# Editing a nanobody against a SWIM-type domain-containing protein

The target is a SWIM-type domain-containing protein from Euthyneura, possibly a single domain of it.

Target sequence: MKTSEAAKKIEDTAEQLIAEVKRSYSVNKQLSDDLLSTLSFFFQSSLLPALELVEKSSVCHVTSPSSRSLYQVIGASGTPYTCFPGLKYCSCPAYQFSVLRKDTHMMCKHVLALRLAEAMDKLKPLQVSDSEIASMISDMD

Starting nanobody, numbered sequentially rather than by an antibody scheme: QVQLQESGGGLVQPGGSLRLSCAASGTDLSDSLTGWYRQAPGKERELVASILVSGITFYAESVEGRFTISRDNVKNTLYLQMNSLKPEDTAMYYCRDSETESWGQGTQVTVSS

Folding the sequences together gives this model.
Amino acid sequence: MKTSEAAKKIEDTAEQLIAEVKRSYSVNKQLSDDLLSTLSFFFQSSLLPALELVEKSSVCHVTSPSSRSLYQVIGASGTPYTCFPGLKYCSCPAYQFSVLRKDTHMMCKHVLALRLAEAMDKLKPLQVSDSEIASMISDMD
Amino acid sequence: QVQLQESGGGLVQPGGSLRLSCAASGTDLSDSLTGWYRQAPGKERELVASILVSGITFYAESVEGRFTISRDNVKNTLYLQMNSLKPEDTAMYYCRDSETESWGQGTQVTVSS
Repeated sequence: MKTSEAAKKIEDTAEQLIAEVKRSYSVNKQLSDDLLSTLSFFFQSSLLPALELVEKSSVCHVTSPSSRSLYQVIGASGTPYTCFPGLKYCSCPAYQFSVLRKDTHMMCKHVLALRLAEAMDKLKPLQVSDSEIASMISDMD
Repeated sequence: QVQLQESGGGLVQPGGSLRLSCAASGTDLSDSLTGWYRQAPGKERELVASILVSGITFYAESVEGRFTISRDNVKNTLYLQMNSLKPEDTAMYYCRDSETESWGQGTQVTVSS
């Protein structure tokens, strides 16, 4: 009955769906209509925007010479959003309202795009300076 | 060559139950995403339920709590247990493996008093 138990089950289900994307894409190099339909059941309105971000190569794995790394998702307006999928964090307004304040516990479209890009091996590598990545990290507060 | 054969449909009264079966050959259902679809007259085909390789299941909102998808890996068979059937569940039901390129003949479910 506790909401944390329901949230854990939803998170586990999302992880299994992402794992299925990885498995299926590694074999077929495309997402079948069957898988897309199943993804739509769970991710609903976030799915198509997230797939668009992946297709536009807007999901970056950012690294620096000092071996620091993070992820950035470039929104349609060109605004970069910093994401940490392991922390289920994104710097976008939707994360602040829908995930943190409303406790809806679903990832925002940017985190979803990141997870899908990882699963489909479509992360865009981006090398930046140590000072640039430090600035990106400090802006997360 | 992948072949999926649906069976178990029929005429049932509202509130009744049916169990649909989908026997598979030429594919191993445990290795792929599989699911049940339905198409009512004059409507588009819609996903009703699906099951991942891991065994996690998903359902359309209209059937949640009433239908249960399951897979028997020994018999290589997919099932749909349909309880508390309503007239709006009347449709041709099809099973699919994500590797299937075409639709089979399906099995008709008719819920009528």

All structures and outcomes here are computed predictions, and none has been measured in an experiment.

## L33→Y

Replacing the binder's CDR1 leucine 33 with tyrosine makes the modelled interaction weaker. L33 packs against the target's D34 and L35, whereas the tyrosine variant has no reliable docked position. A large, rigid ring probably fits poorly in the space that leucine fills. The starting sequence remains the working design.

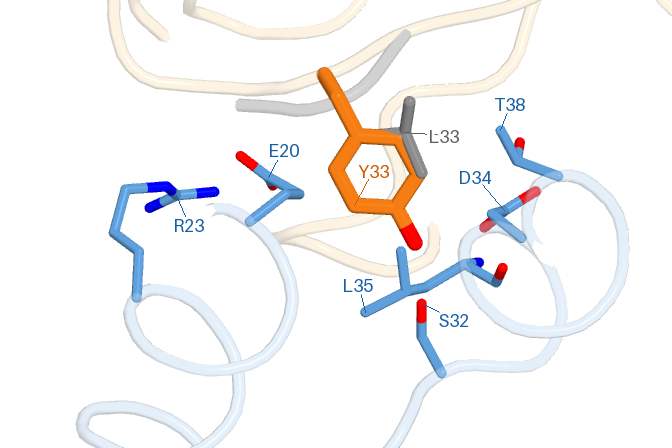
L33→Y laid onto the earlier design's pose near target D34, L35 and T38, with the old side chain in gray, the new one in orange and target residues in blue. Each close-up shows one of several predicted models, with close polar atoms joined by dashes; the discussion ignores those that don't recur across predictions.

## D31→L/E99→D

Together, these edits in CDR1 and CDR3 bring a large predicted gain. Binder position 31 only grazes the target's R23, whether it holds aspartate or leucine. At 99, glutamate has no lasting contact, but the shorter aspartate forms a salt bridge with R23. The binder also closes in on target D34: R96, already its salt-bridge partner, now packs against it, and S98 adds a hydrogen bond.

CDR3 seems to sit better against the target, although the credit cannot be divided between the edits. Both enter the working design.

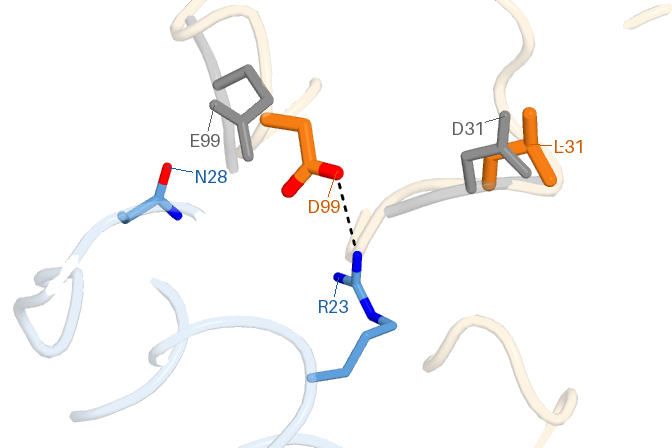
D31→L/E99→D beside target R23 and N28.

## V53→Y/F58→N

This pair of CDR2 edits produces a large predicted loss. In the working design, V53 lies just within reach of target E20 and R23, while F58 rests on a mostly nonpolar patch made of target T13, L17, T38, F41 and F42. The variant cannot be placed with confidence. A small, polar asparagine is likely a poor cover for that patch, but the bulky tyrosine may also contribute. Neither edit is kept.

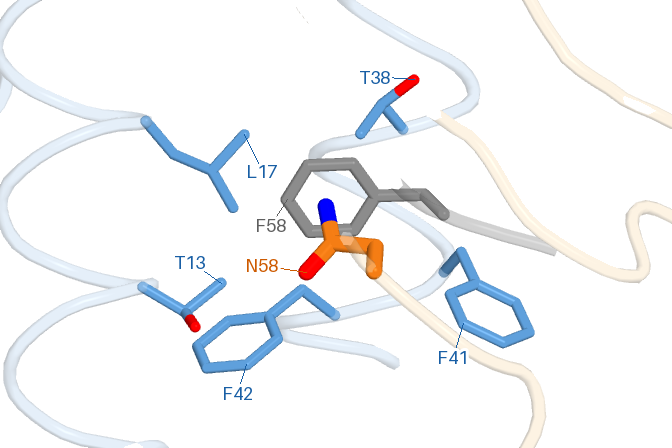
The F58→N edit among target T13, L17, T38, F41 and F42.

## S32→A/S54→N

With alanine at 32 in CDR1 and asparagine at 54 in CDR2, the modelled interaction gets much weaker. The binder's S32 makes no persistent contact with the target, and its S54 hydrogen-bonds to target Q16. No dependable pose emerges after the edits. Asparagine may present its polar groups at the wrong distance for Q16, or S32 may help shape its own loop. The variant cannot distinguish these possibilities, and both serines stay.

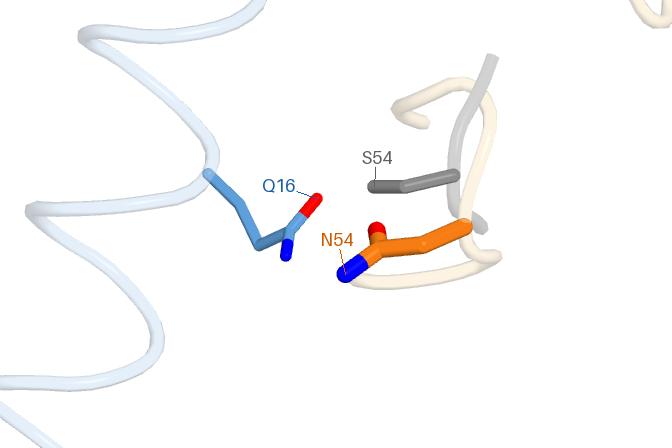
The S54→N edit next to target Q16.

## S54→T

Threonine at binder position 54 leaves the modelled interaction essentially unchanged. Like serine, it carries a hydroxyl close to the backbone, and it retains the hydrogen bond to target Q16. It also packs against Q16, to no evident benefit. The site appears to accept either small hydroxyl residue, and the working design keeps serine.

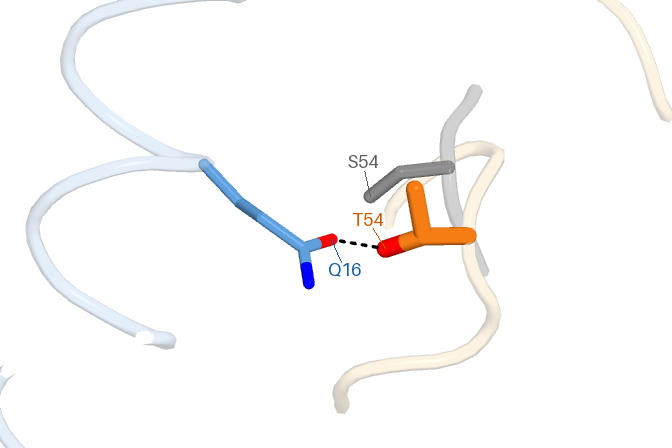
S54→T with target Q16.

## L33→I

A large predicted loss follows the exchange of leucine for its isomer in CDR1. Where binder L33 packs against target D34 and L35, the isoleucine variant yields no trustworthy pose. The two side chains share their size and nonpolar character, but isoleucine branches one carbon nearer the backbone. Taken with the tyrosine result, this suggests that the site selects for leucine's particular shape. L33 is retained.

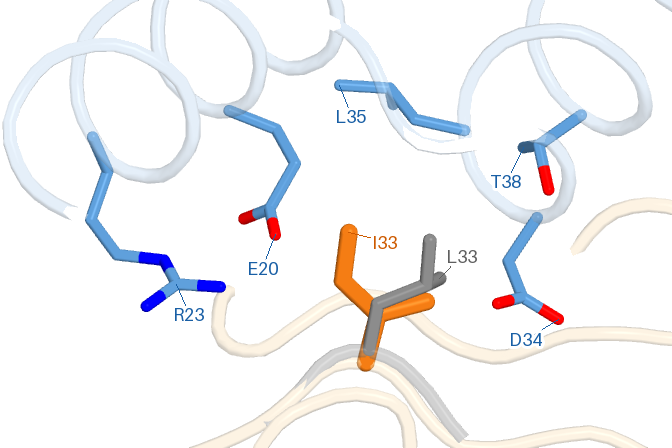
L33→I superimposed on the earlier design's pose, near target D34, L35 and T38.

## D99→Q

The modelled interaction weakens when CDR3 position 99 becomes glutamine. Aspartate's salt bridge to target R23 disappears, and glutamine finds no stable contact in its place. The neighbouring binder residue S98 also loses its hydrogen bond to target D34.

Charge and length change together here, so the salt bridge alone cannot be blamed. The original glutamate, similar in length to glutamine, also came without the S98 bond, which hints that a longer side chain unsettles this part of the loop. D99 stays.

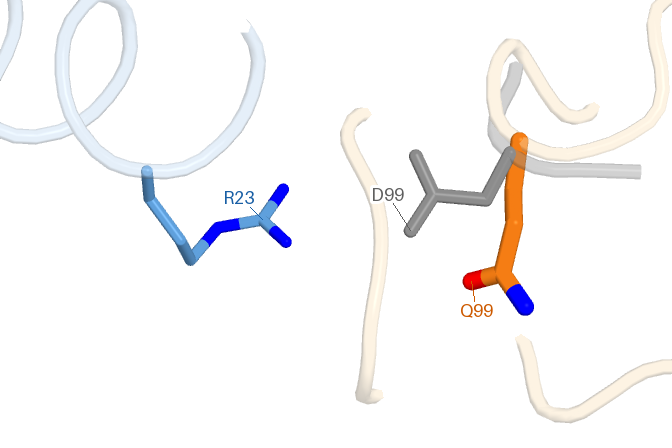
D99→Q and target R23.

## S98→T

Adding a methyl group to this CDR3 serine causes a large predicted loss. Binder S98 both hydrogen-bonds to target D34 and packs against it, and with threonine the complex has no convincing arrangement. The hydroxyl is still available, so crowding or a change in loop shape is the likelier cause. The same substitution is harmless at binder position 54, showing that how conservative an edit is depends on its surroundings. The edit is discarded.

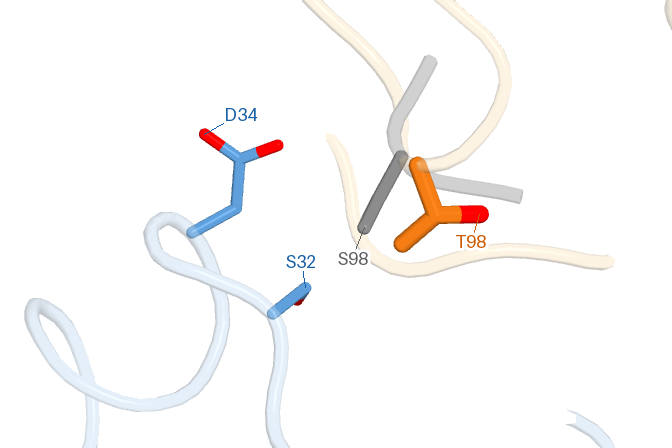
S98→T near the target's S32 and D34.

## I56→Q

Glutamine at CDR2 position 56 makes the modelled interaction stronger. In the working design, I56 packs only against target Q16. Glutamine keeps that contact, adds a hydrogen bond to Q16 and also packs on target T13, about one helical turn away. A longer, unbranched side chain may lie along this stretch of helix more easily than isoleucine does. Q56 joins the working design.

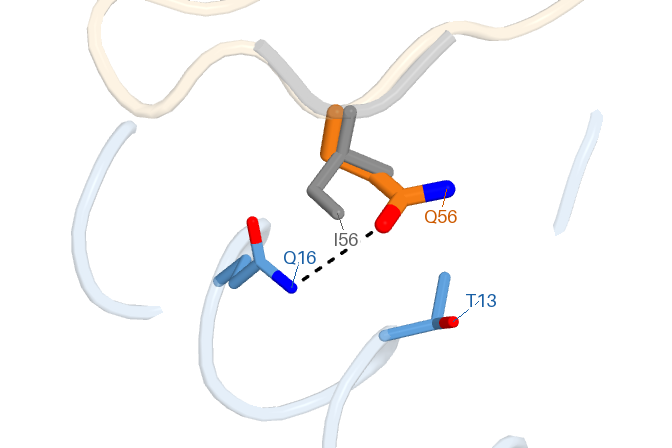
I56→Q alongside target T13 and Q16.

## Q56→M

Methionine at the same binder position gives neither a predicted gain nor a loss. It packs against target T13 and Q16 as glutamine does, but lacks the hydrogen bond to Q16. That bond therefore looks dispensable. The features the two residues share, reach and flexibility, better explain their advantage over isoleucine. Glutamine remains in place.

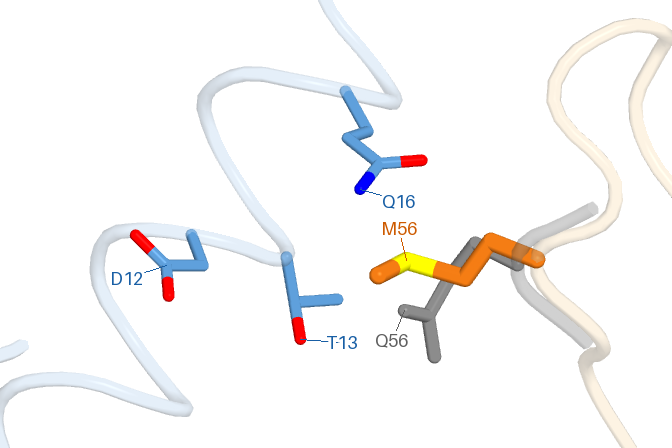
Q56→M near target D12, T13 and Q16.

## L52→S/V53→N

Making these adjacent CDR2 residues polar leaves the modelled interaction far weaker. Binder L52 packs on target Q16, L17 and E20, and V53 now rests against target R23. The variant's position on the target is uncertain. Charged and polar residues such as E20, R23 and Q16 have hydrocarbon stems that offer packing surface, and serine and asparagine would probably cover these less well. The share of each edit is unknown, and neither is carried forward.

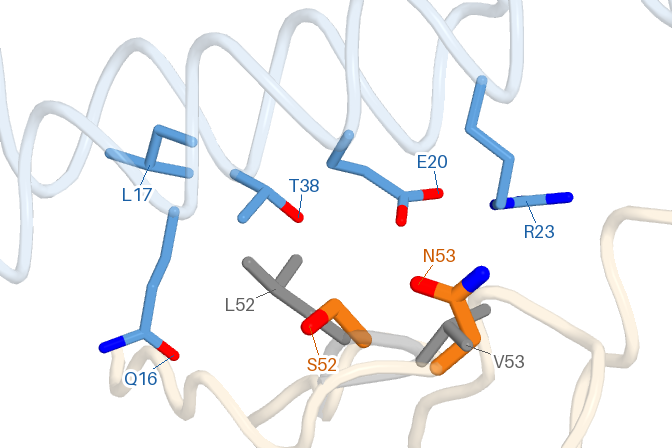
L52→S/V53→N laid onto the earlier design's pose, with target Q16, L17, E20 and R23.

## L52→I

Isoleucine at CDR2 position 52 yields a predicted gain. It packs against the same target residues as leucine, Q16, L17 and E20, so the visible differences lie with its neighbours. Binder V53 gains a backbone hydrogen bond to E20 and packs against it, while binder Q56 stops packing on Q16.

The earlier branch point of isoleucine may shift the loop into a better position against E20. The swap that position 33 cannot tolerate thus suits position 52, and I52 becomes part of the working design.

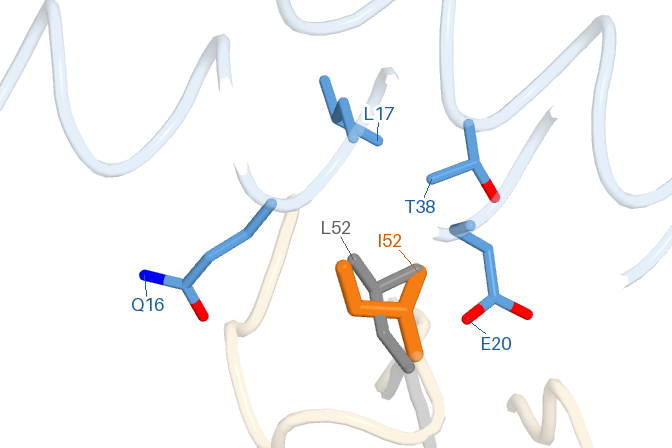
L52→I against target Q16, L17 and E20.

## S32→F/L33→H

The modelled interaction becomes much weaker with these two ring-bearing residues in CDR1. Binder S32 only brushes target R23, and phenylalanine establishes no regular contact. Histidine at 33 still packs on target D34 and forms a hydrogen bond to target T38, but gives up leucine's contact with target L35. In CDR3, S98 loses both its hydrogen bond and its packing with D34.

The new polar contact apparently does not make up for the disturbance around D34 and L35. This agrees with the other results at 33, although F32 may share responsibility. Both edits are dropped.

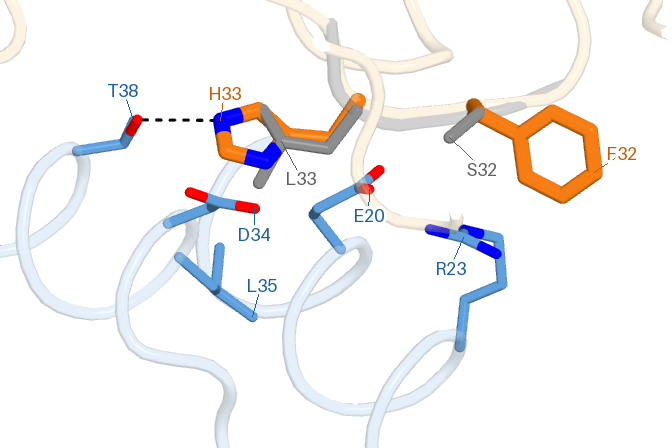
S32→F/L33→H near target R23, D34, L35 and T38.

## S50→F

Phenylalanine at CDR2 position 50 brings a large predicted loss. The binder's serine hydrogen-bonds to target T38, in the midst of the contact surface, and the variant has no well-defined pose. The edit removes the hydroxyl and introduces a large ring, which probably holds the two surfaces apart. S50 is kept.

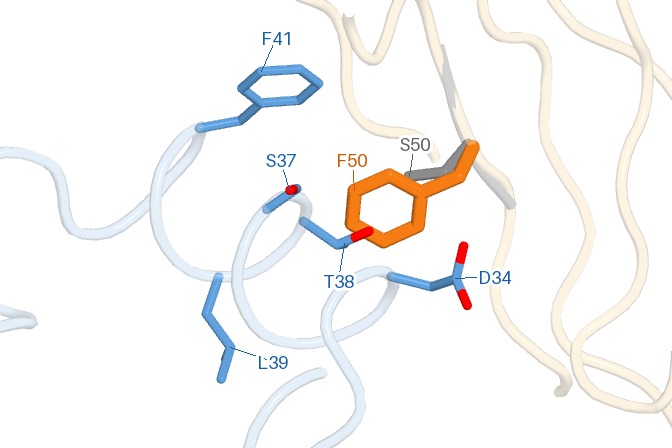
S50→F placed on the earlier design's pose, near target D34, S37, T38, L39 and F41.

## D99→S

Serine at CDR3 position 99 makes no appreciable difference to the modelled interaction. The salt bridge with target R23 is gone, and serine has no steady partner, but this time binder S98 does not lose its hydrogen bond to target D34.

The salt bridge therefore seems to contribute little on balance. Since serine matches aspartate while glutamine falls short, a compact side chain may matter more here than a negative charge. The working design retains D99.

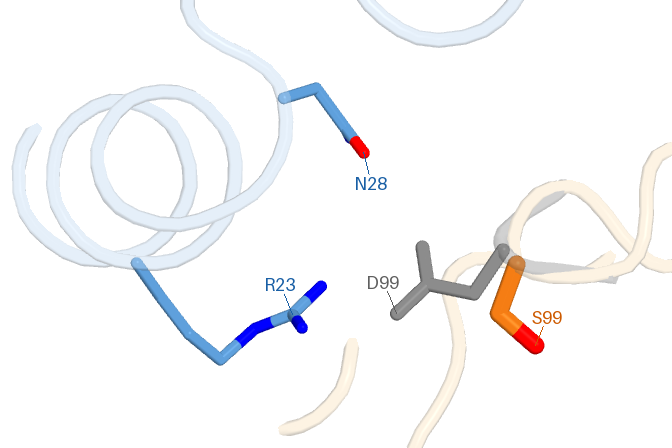
D99→S beside target R23 and N28.

## V53→T

The modelled interaction holds about level with threonine at CDR2 position 53. Threonine has nearly the shape of valine and preserves both the backbone hydrogen bond to target E20 and the packing on E20 and R23. It also adds another hydrogen bond to E20. That bond may do little more than replace bonds to water, which would explain the absence of a gain. V53 stays.

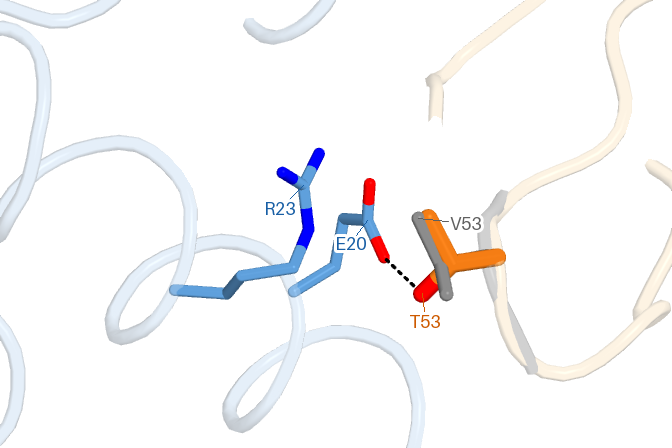
V53→T with target E20 and R23.

## F58→V

Shrinking this CDR2 phenylalanine to valine results in a predicted loss. Valine still packs against target L17, T38 and F41, but no longer reaches T13 or F42. Binder S50 gains packing on T38 and binder Q56 on Q16, without making up the difference. Nonpolar character alone seems insufficient, and the breadth of the aromatic ring is probably needed to span the patch. F58 is retained.

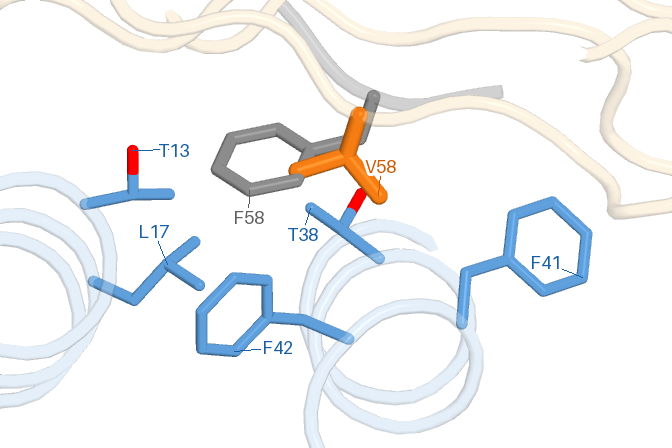
F58→V among target T13, L17, T38, F41 and F42.

## The final design

The best design overall carries D31→L/L52→I/I56→Q/E99→D. It shows a large predicted gain over the starting nanobody, and its interface is modelled with confidence.

Final sequence: QVQLQESGGGLVQPGGSLRLSCAASGTDLSLSLTGWYRQAPGKERELVASIIVSGQTFYAESVEGRFTISRDNVKNTLYLQMNSLKPEDTAMYYCRDSDTESWGQGTQVTVSS

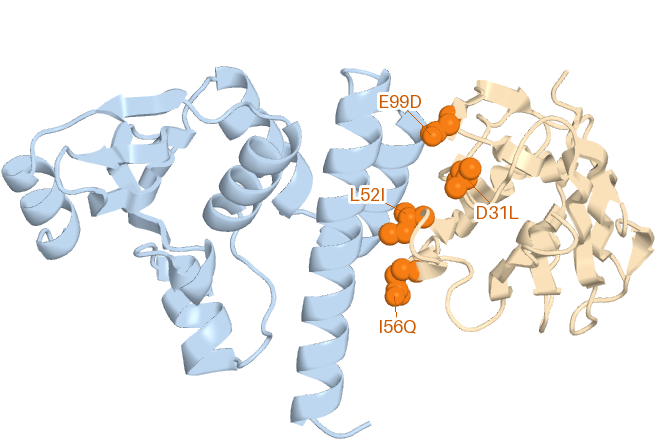
The final complex, with the target in pale blue, the binder in pale orange and the side chains that differ from the start as orange spheres.

## What this target wants from a binder

The predictions favor a broad aromatic residue, F58, over the nonpolar patch formed by target T13, L17, T38, F41 and F42. Beside it, binder framework residues L47 and A60 pack on F41, though neither was varied. Binder position 50 suits a small serine that can hydrogen-bond to target T38.

Along the target helix from T13 to R23, the models prefer isoleucine at binder position 52, valine or threonine at 53, serine or threonine at 54, and a long, flexible glutamine or methionine at 56.

Target D34 is the polar centre of the interface, held by hydrogen bonds from binder Y37 and S98 and a salt bridge from R96. The predictions favor keeping serine at 98, with leucine at 33 to pack on target D34 and L35. Position 99 does best with a short aspartate or serine. L31 arrives together with D99, so its own value is unresolved.

The edits to avoid, according to the predictions, are a ring at binder position 33 or 50, branching near the backbone at 33 or 98, a small side chain at 58, glutamine at 99, and small polar residues at both 52 and 53. Across these variants, a side chain's fit is a better guide to the modelled interaction than the addition of a hydrogen bond or salt bridge.